Scientist: The target is the molybdopterin synthase sulfur carrier subunit from Planctomycetota: MTFTVKLFAAMRDLAGSDTVEVELPDGTTVGDLRREIAKQIPLARTLLLRSNIAVNHEAAENEQPLQTADEVAVIPPVSGG

The starting binder is a nanobody of 125 residues: QVQLQESGGGLVQAGGSLRLSCAASGRTFGIVETGWFRKAPGKEREFVAAINFERSKIYYADSVKGRFAFSRDNAKNTVYLQMNSLKPEDTAVYYCVAVKKLSDDDDDDDMYDYWGQGTQVTVSS

Backbone model:
């Protein structure tokens, strides 16, 4: 499975792109996708842990299985400082 | 365990160039990515550029693409940021960062970030 993961705000900055391409085996989960992004963009690891993964416009848990047609995005936390 | 020392900052006129250096020392084996961040007064720290050694890939923030060039000298454990066509909005303290993998396990996500002290870059209009 290949995902073009949408990136916003500080995640976009850390990746240097609006998207990141993630290739995962069939039967993988949102948590596996998060780990793969962290391997590709090590400097984003802390922000990624604080970010939600949205699947088809809804926040998803790490255990949720991914499907080939899923739209995936990383949603960084709102600034609340 | 890893010490990073930035150099090459200073005052430069708009349109000018600077070359930043970041020398790594200590237990540098296992560094998988190095990069540059910058912090300007009144702004959040922002990403500038990085090189990922495992993927052989260089990344730039959109604001610096085409103006900044990242390079590496493995023999000296040193990375460089060549900054051309500098603008007043590039004024910031520039920090070097290195990400070290704590294990050689392919599935291990244990990593640690080491940061330098920063070097000031000031671009006058």
């Amino acid at each position: 499975m290949t995902f073009t993961v949408k990136l916003f705000a500080a995640m976009r900055d850390l990746a240097g792109s609006d998207t990141v391409e993630v290739e995962l085996p069939d039967g993988t989960t949102v948590g596996d996708l998060r780990r793969e992004i962290a391997k590709q963009i090590p400097l984003a690891r802390t922000l990624l842990l604080r970010s939600n993964i949205a699947v088809n416009h809804e926040a998803a848990e790490n255990e949720q299985p991914l499907q080939t047609a899923d739209e995936v995005a990383v949603i960084p936390p709102v600034s609340g400082g | 365990q890893v010490q990073l020392q930035e150099s090459g900052g200073g005052l430069v006129q708009a349109g000018g160039s600077l070359r930043l250096s970041c020398a790594a020392s200590g237990r540098t084996f296992g560094i998988v990515e190095t990069g540059w961040f910058r912090k300007a007064p009144g702004k959040e720290r922002e990403f500038v550029a990085a090189i990922n050694f495992e993927r052989s890939k260089i990344y730039y923030a959109d604001s610096v693409k085409g103006r900044f060039a990242f390079s590496r000298d493995n023999a000296k454990n040193t990375v460089y940021l060549q900054m051309n066509s500098l603008k007043p909005e590039d004024t910031a303290v520039y920090y070097c960062v290195a990400v070290k993998k704590l294990s050689d396990d392919d599935d291990d996500d244990d990593m640690y970030d080491y940061w330098g002290q920063g070097t000031q870059v000031t671009v006058s209009s």

Where do the two meet?

Colleague: Every structure and binding outcome here is computed, not measured. Numbering runs sequentially along each chain, with no antibody scheme. The site centres on target Pro42 and Leu43, with Asp13 and Leu14 alongside. Binder Glu33 in CDR1 and Val99 in CDR3 lie against Pro42 and Leu43, and binder Val97 also meets Leu43. From the binder framework, Phe37 covers Leu14 and Leu43, and Phe47 covers Asp13 and Leu14. Around this patch, binder Arg55 rests on target Gln40 and binder Met111 on target Arg45, while binder Asp107 and Asp113 form salt bridges with target Lys39 and Arg45, respectively.

Scientist: Each round modifies the best design so far, the parent. What does A50L/D109T do to the starting one?

Colleague: It is predicted to destabilize the complex greatly. In the parent, Ala50 in CDR2 grazes target Leu43, and Asp109 in CDR3 brushes target Arg35 and Lys39. The variant has no reliable pose. Leucine may crowd the interface, and threonine removes a negative charge near two basic residues, but their effects cannot be separated here.

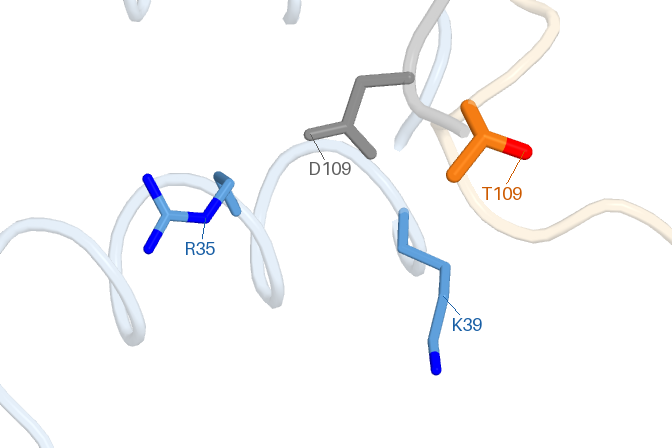
The D109T substitution near target Arg35 and Lys39, with the old side chain gray, the new one orange and target residues blue. The close-ups each come from a single predicted structure, whose polar contacts are dashed; some don't hold up in repeat predictions, and the text doesn't count them.

Scientist: What about E33S/M111L?

Colleague: That variant is less likely to bind, by the model. Binder Glu33 touches target Pro42 and Leu43 and hydrogen-bonds to the Leu43 backbone, while binder Met111 lies along target Arg45. Serine has less reach than glutamate, and branched leucine is less adaptable than methionine. Either could matter, but there is no trustworthy placement to show which.

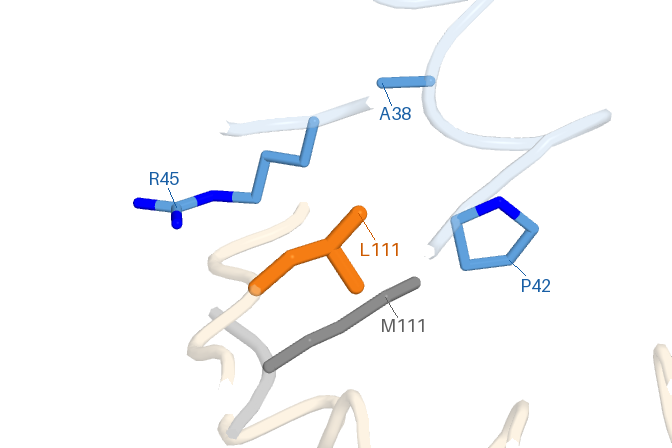
The M111L substitution, with target Ala38, Pro42 and Arg45.

Scientist: And V99M alone?

Colleague: It is predicted to bind more weakly. Val99 in CDR3 sits directly against target Pro42 and Leu43. Methionine keeps the hydrophobic character but is longer and more flexible. Its contacts are uncertain, so it is only an inference that compact valine fits this surface better.

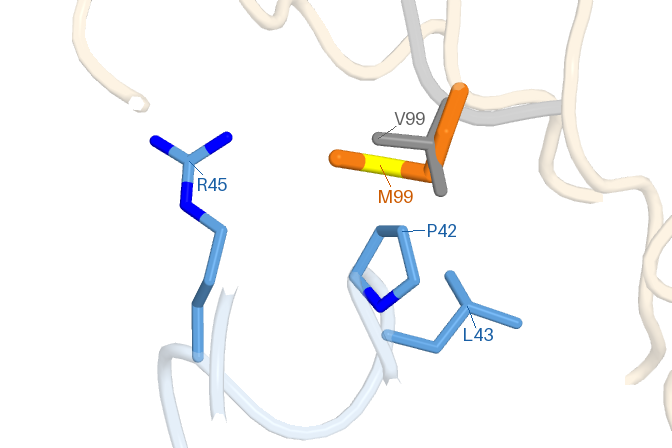
The V99M substitution, with target Pro42, Leu43 and Arg45.

Scientist: How does A50E fare?

Colleague: It is far less likely to bind, by the model. A methyl group at the edge of target Leu43 becomes a longer, charged side chain, and no convincing pose emerges. Extra bulk is a plausible cause, perhaps compounded by the cost of taking a carboxylate out of water beside a leucine.

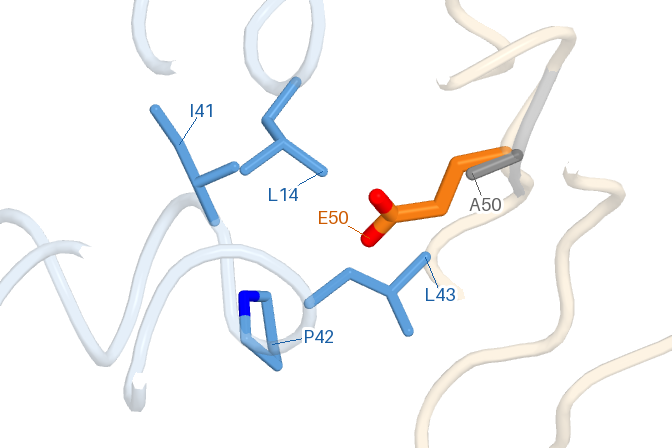
The A50E variant laid onto the parent's pose, with target Leu14, Ile41, Pro42 and Leu43.

Scientist: What happens with D113R?

Colleague: The prediction is a strongly destabilized complex. Asp113 in CDR3 forms a salt bridge with target Arg45, and arginine would put a positive charge opposite another positive charge. The variant cannot be placed with confidence, but losing that pairing is a likely explanation.

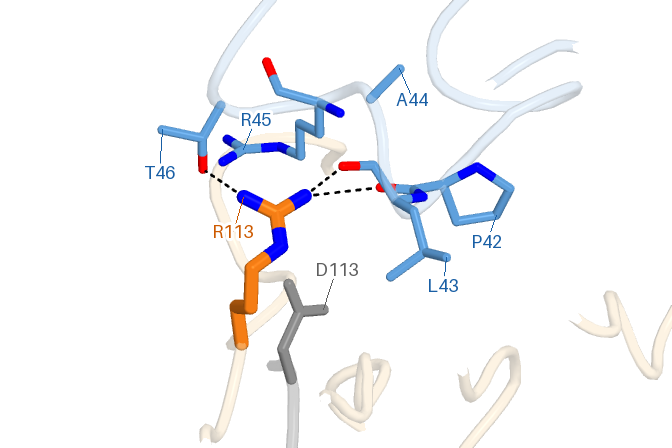
The D113R substitution, with target residues Pro42 through Thr46, including Arg45.

Scientist: And T28I?

Colleague: It is predicted to bind much more weakly, so the starting design remains the parent. Thr28 in CDR1 has no consistent contact with the target, and the isoleucine variant has no dependable pose. The contacts do not explain this result.

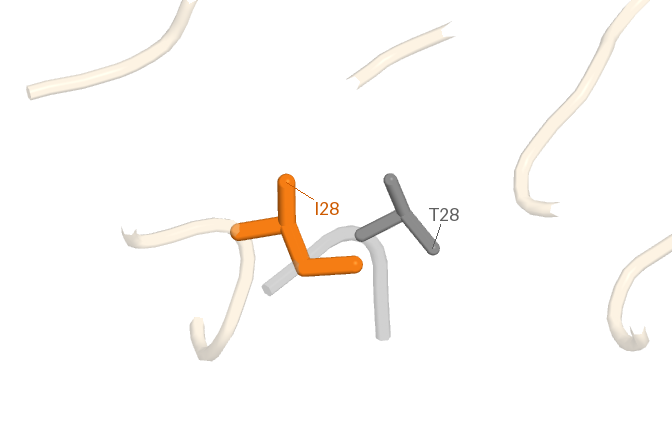
The T28I substitution, with no target residue close enough to be drawn.

Scientist: What does Y59T do?

Colleague: It is predicted to stabilize the complex, and the variant becomes the parent. Tyr59 in CDR2 only skims target Ala15 and Gln40, whereas threonine settles against target Gly16. Hydrogen bonds also appear from binder Asn52 to the target's Gln40 backbone and from binder Lys57 to the target's Ala15 backbone. Alanine and glycine leave the main chain accessible, so a smaller residue at 59 may let CDR2 approach it more closely.

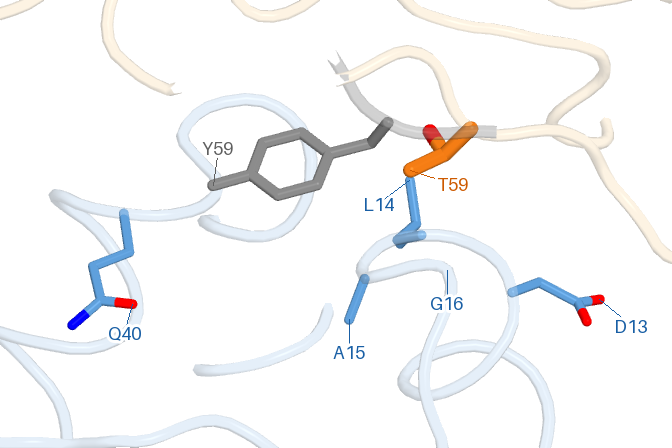
The Y59T substitution, with target Asp13, Leu14, Ala15, Gly16 and Gln40.

Scientist: On that parent, what comes of E33S/T59Y?

Colleague: The variant is much less likely to bind, by the model. It replaces the threonine resting on target Gly16 and the glutamate that bonds to the backbone of target Leu43. No reliable pose remains. Restoring tyrosine undoes the previous gain, and serine may add to the cost in that setting.

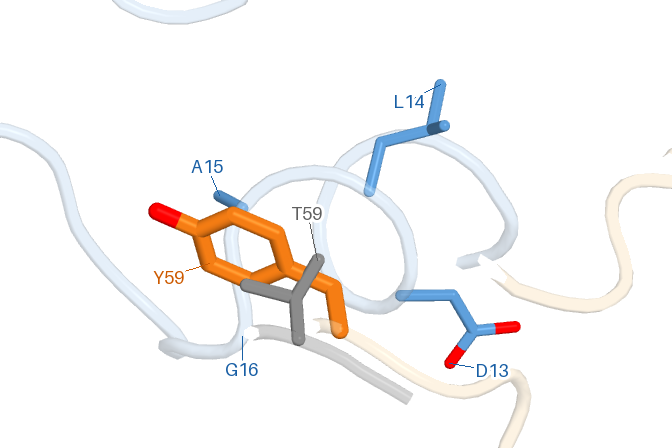
The T59Y substitution, with target Asp13, Leu14, Ala15 and Gly16.

Scientist: How about D113Q?

Colleague: Much weaker binding is predicted. Glutamine can form hydrogen bonds, but it lacks the charge that pairs binder Asp113 with target Arg45, and the variant's position on the target is uncertain. Since both a neutral and a positive replacement do badly, the salt bridge itself probably matters.

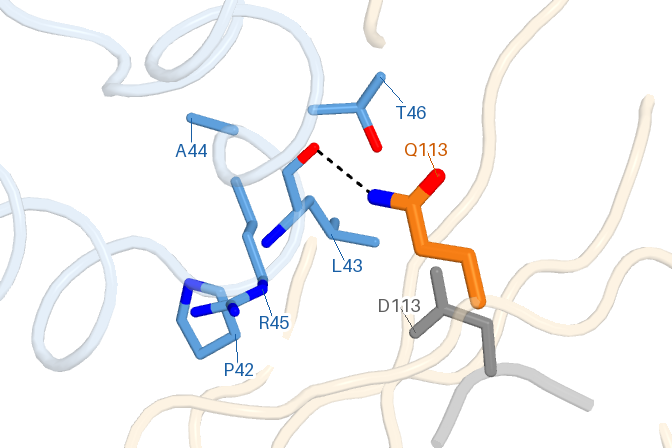
The D113Q substitution, with target Pro42, Leu43, Ala44, Arg45 and Thr46.

Scientist: And E33D/T59Y?

Colleague: That pair is predicted to bind more weakly than the parent. Binder Asp33 keeps glutamate's contacts with target Pro42 and Leu43, including the backbone hydrogen bond. Binder Tyr59 spreads over target Leu14, Ala15 and Gly16, yet binder Lys57 loses its bond to the Ala15 backbone and binder Arg55 no longer rests on target Gln40. The ring may gain contact at its neighbours' expense. This variant differs from E33S/T59Y only at 33, so with Tyr59 present, aspartate appears better tolerated than serine.

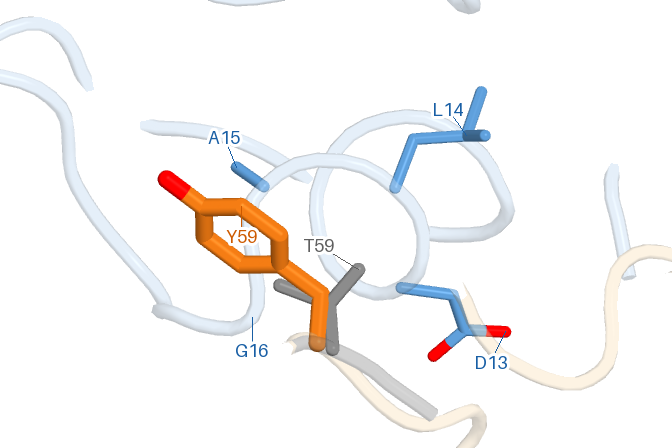
The T59Y substitution beside the target stretch from Asp13 to Gly16.

Scientist: What about V99Y?

Colleague: It is predicted to destabilize the complex severely. Binder Val99 fits against target Pro42 and Leu43, while the tyrosine variant has no credible placement. Together with the methionine result, this suggests limited room at that position.

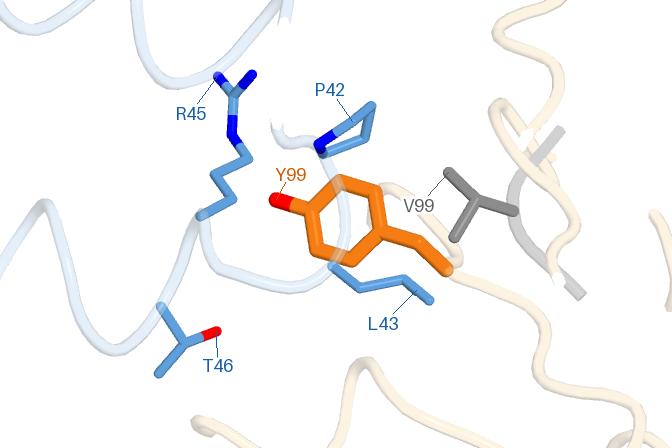
The V99Y substitution, with target Pro42, Leu43, Arg45 and Thr46.

Scientist: How does E33S/F53Y fare?

Colleague: It is more likely to bind, by the model, and both substitutions join Y59T in the parent. Binder Ser33 still touches target Pro42 and Leu43 but gives up the backbone hydrogen bond. Neither phenylalanine nor tyrosine at 53 in CDR2 makes lasting contact with the target. Binder Phe37 also loses touch with target Leu43, and binder Arg55 loses a bond to the target's Gln40 backbone. The contacts therefore do not explain the gain, and neither substitution can take the credit alone. Both earlier Ser33 variants carry Tyr59, so serine's effect may depend on its surroundings.

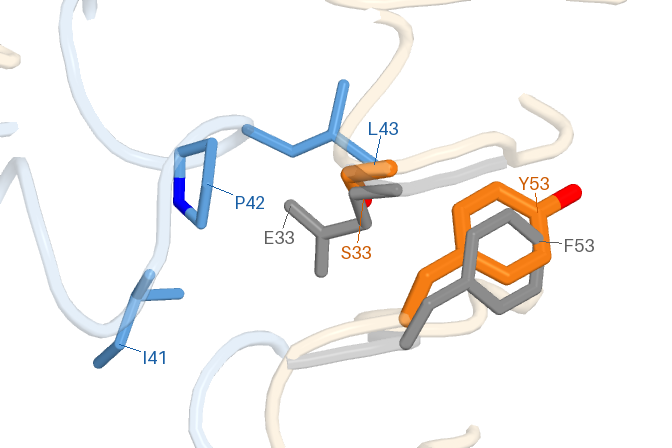
The E33S/F53Y substitutions, with target Ile41, Pro42 and Leu43.

Scientist: What happens with G35P?

Colleague: The model makes binding far less likely. Gly35 in CDR1 just reaches target Leu43, and the proline variant yields no trustworthy pose. Proline adds a ring, restricts the backbone and removes an amide hydrogen, any of which could disturb the binder so close to the centre of the site.

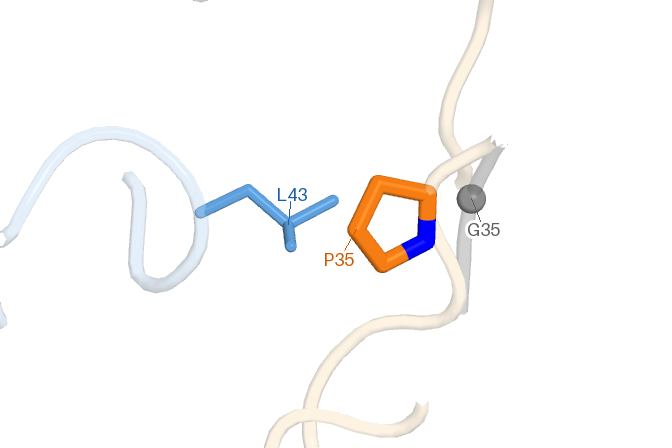
The G35P variant laid onto the parent's pose, with target Leu43.

Scientist: And E54I?

Colleague: It is predicted to bind much more tightly and becomes the parent. Glu54 in CDR2 has no regular partner on the target, whereas isoleucine lies against target Pro42. Binder Phe37 regains target Leu43, and binder Arg55 and Lys57 gain hydrogen bonds to the backbones of target Ala15 and Gly16, respectively. A hydrophobic side chain suits proline's nonpolar ring, and that contact may help seat the rest of CDR2.

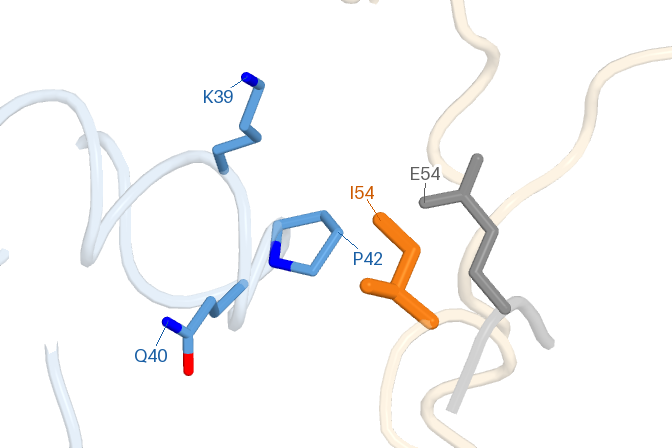
The E54I substitution, with target Lys39, Gln40 and Pro42.

Scientist: What does A50I do?

Colleague: A large destabilization is predicted. Isoleucine makes fuller contact with target Leu43 than alanine does, and binder Lys57 comes to rest on target Ala15. However, binder Thr59 loses both its packing and its backbone hydrogen bond with target Leu14, and binder Asp62 loses a salt bridge with target Arg12. The added bulk may shift the binder away from that stretch. All three variants that enlarge position 50 do far worse than their parents, which points to size as the shared problem.

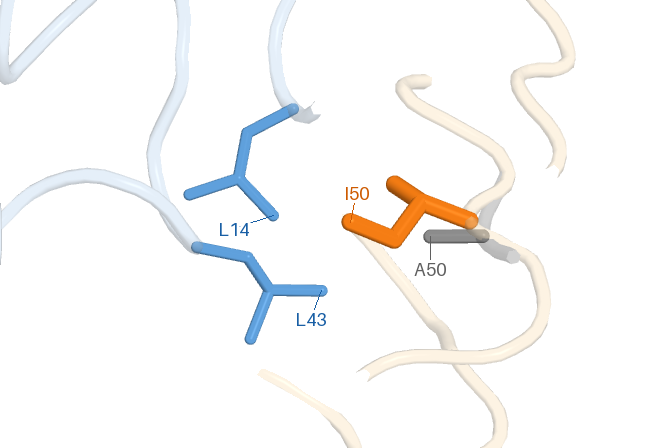
The A50I substitution, with target Leu14 and Leu43.

Scientist: And D106E?

Colleague: Predicted binding is essentially unchanged, and the parent is kept. Asp106 in CDR3 makes only glancing contact with target Lys39, and glutamate does the same. The charge is preserved, and an extra methylene probably matters little at the rim.

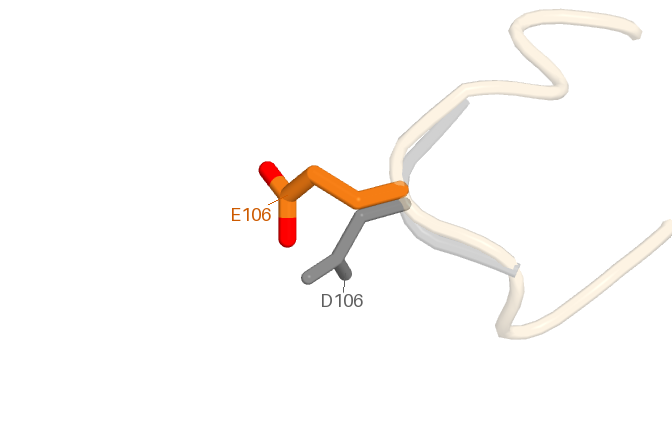
The D106E substitution, with no target residue near enough to be drawn.

Scientist: Which design comes out best overall?

Colleague: The one carrying E33S/F53Y/E54I/Y59T. It is predicted to bind much more tightly than the starting design, and its interface is modelled with confidence. Its sequence is: QVQLQESGGGLVQAGGSLRLSCAASGRTFGIVSTGWFRKAPGKEREFVAAINYIRSKITYADSVKGRFAFSRDNAKNTVYLQMNSLKPEDTAVYYCVAVKKLSDDDDDDDMYDYWGQGTQVTVSS

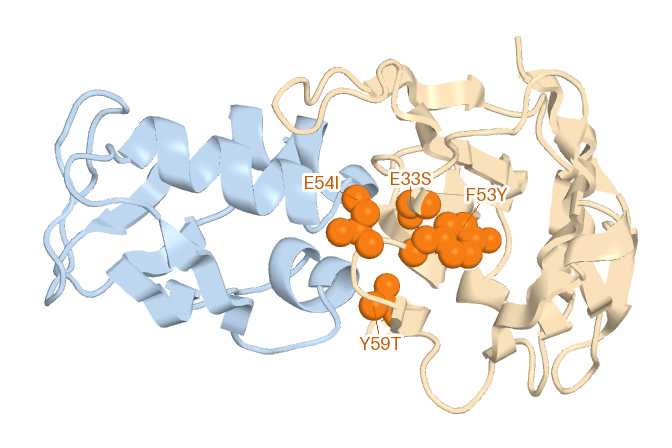
The whole final complex, with the target pale blue, the binder pale orange and the side chains changed by E33S/F53Y/E54I/Y59T as orange spheres.

Scientist: So what does this target want from a binder?

Colleague: The predictions favor a close, mostly nonpolar fit around target Pro42 and Leu43. Binder Val32, Ile54 and Met111 meet the proline, Phe37 and Val97 meet the leucine, and Ser33 and Val99 touch both. Hydrophobic Ile54 gives the largest gain from a single substitution.

Next to that patch, binder Phe47 covers target Asp13 and Leu14, and the predictions favor polar CDR2 side chains that can reach the target's main chain. Binder Asn52, Arg55, Lys57 and compact Thr59 bond to the backbones of target Gln40, Ala15, Gly16 and Leu14, respectively.

Around the rim, acidic binder residues meet basic target ones: Asp113 with Arg45, Asp109 with Lys39, Asp62 with Arg12 and Glu44 with Arg50. Only Asp113 is changed on its own, and it appears to need its negative charge.

The predictions argue against losing that charge, enlarging binder Ala50 or Val99, restoring tyrosine at 59 or putting proline at 35. They also disfavor isoleucine at 28, for reasons the contacts do not reveal.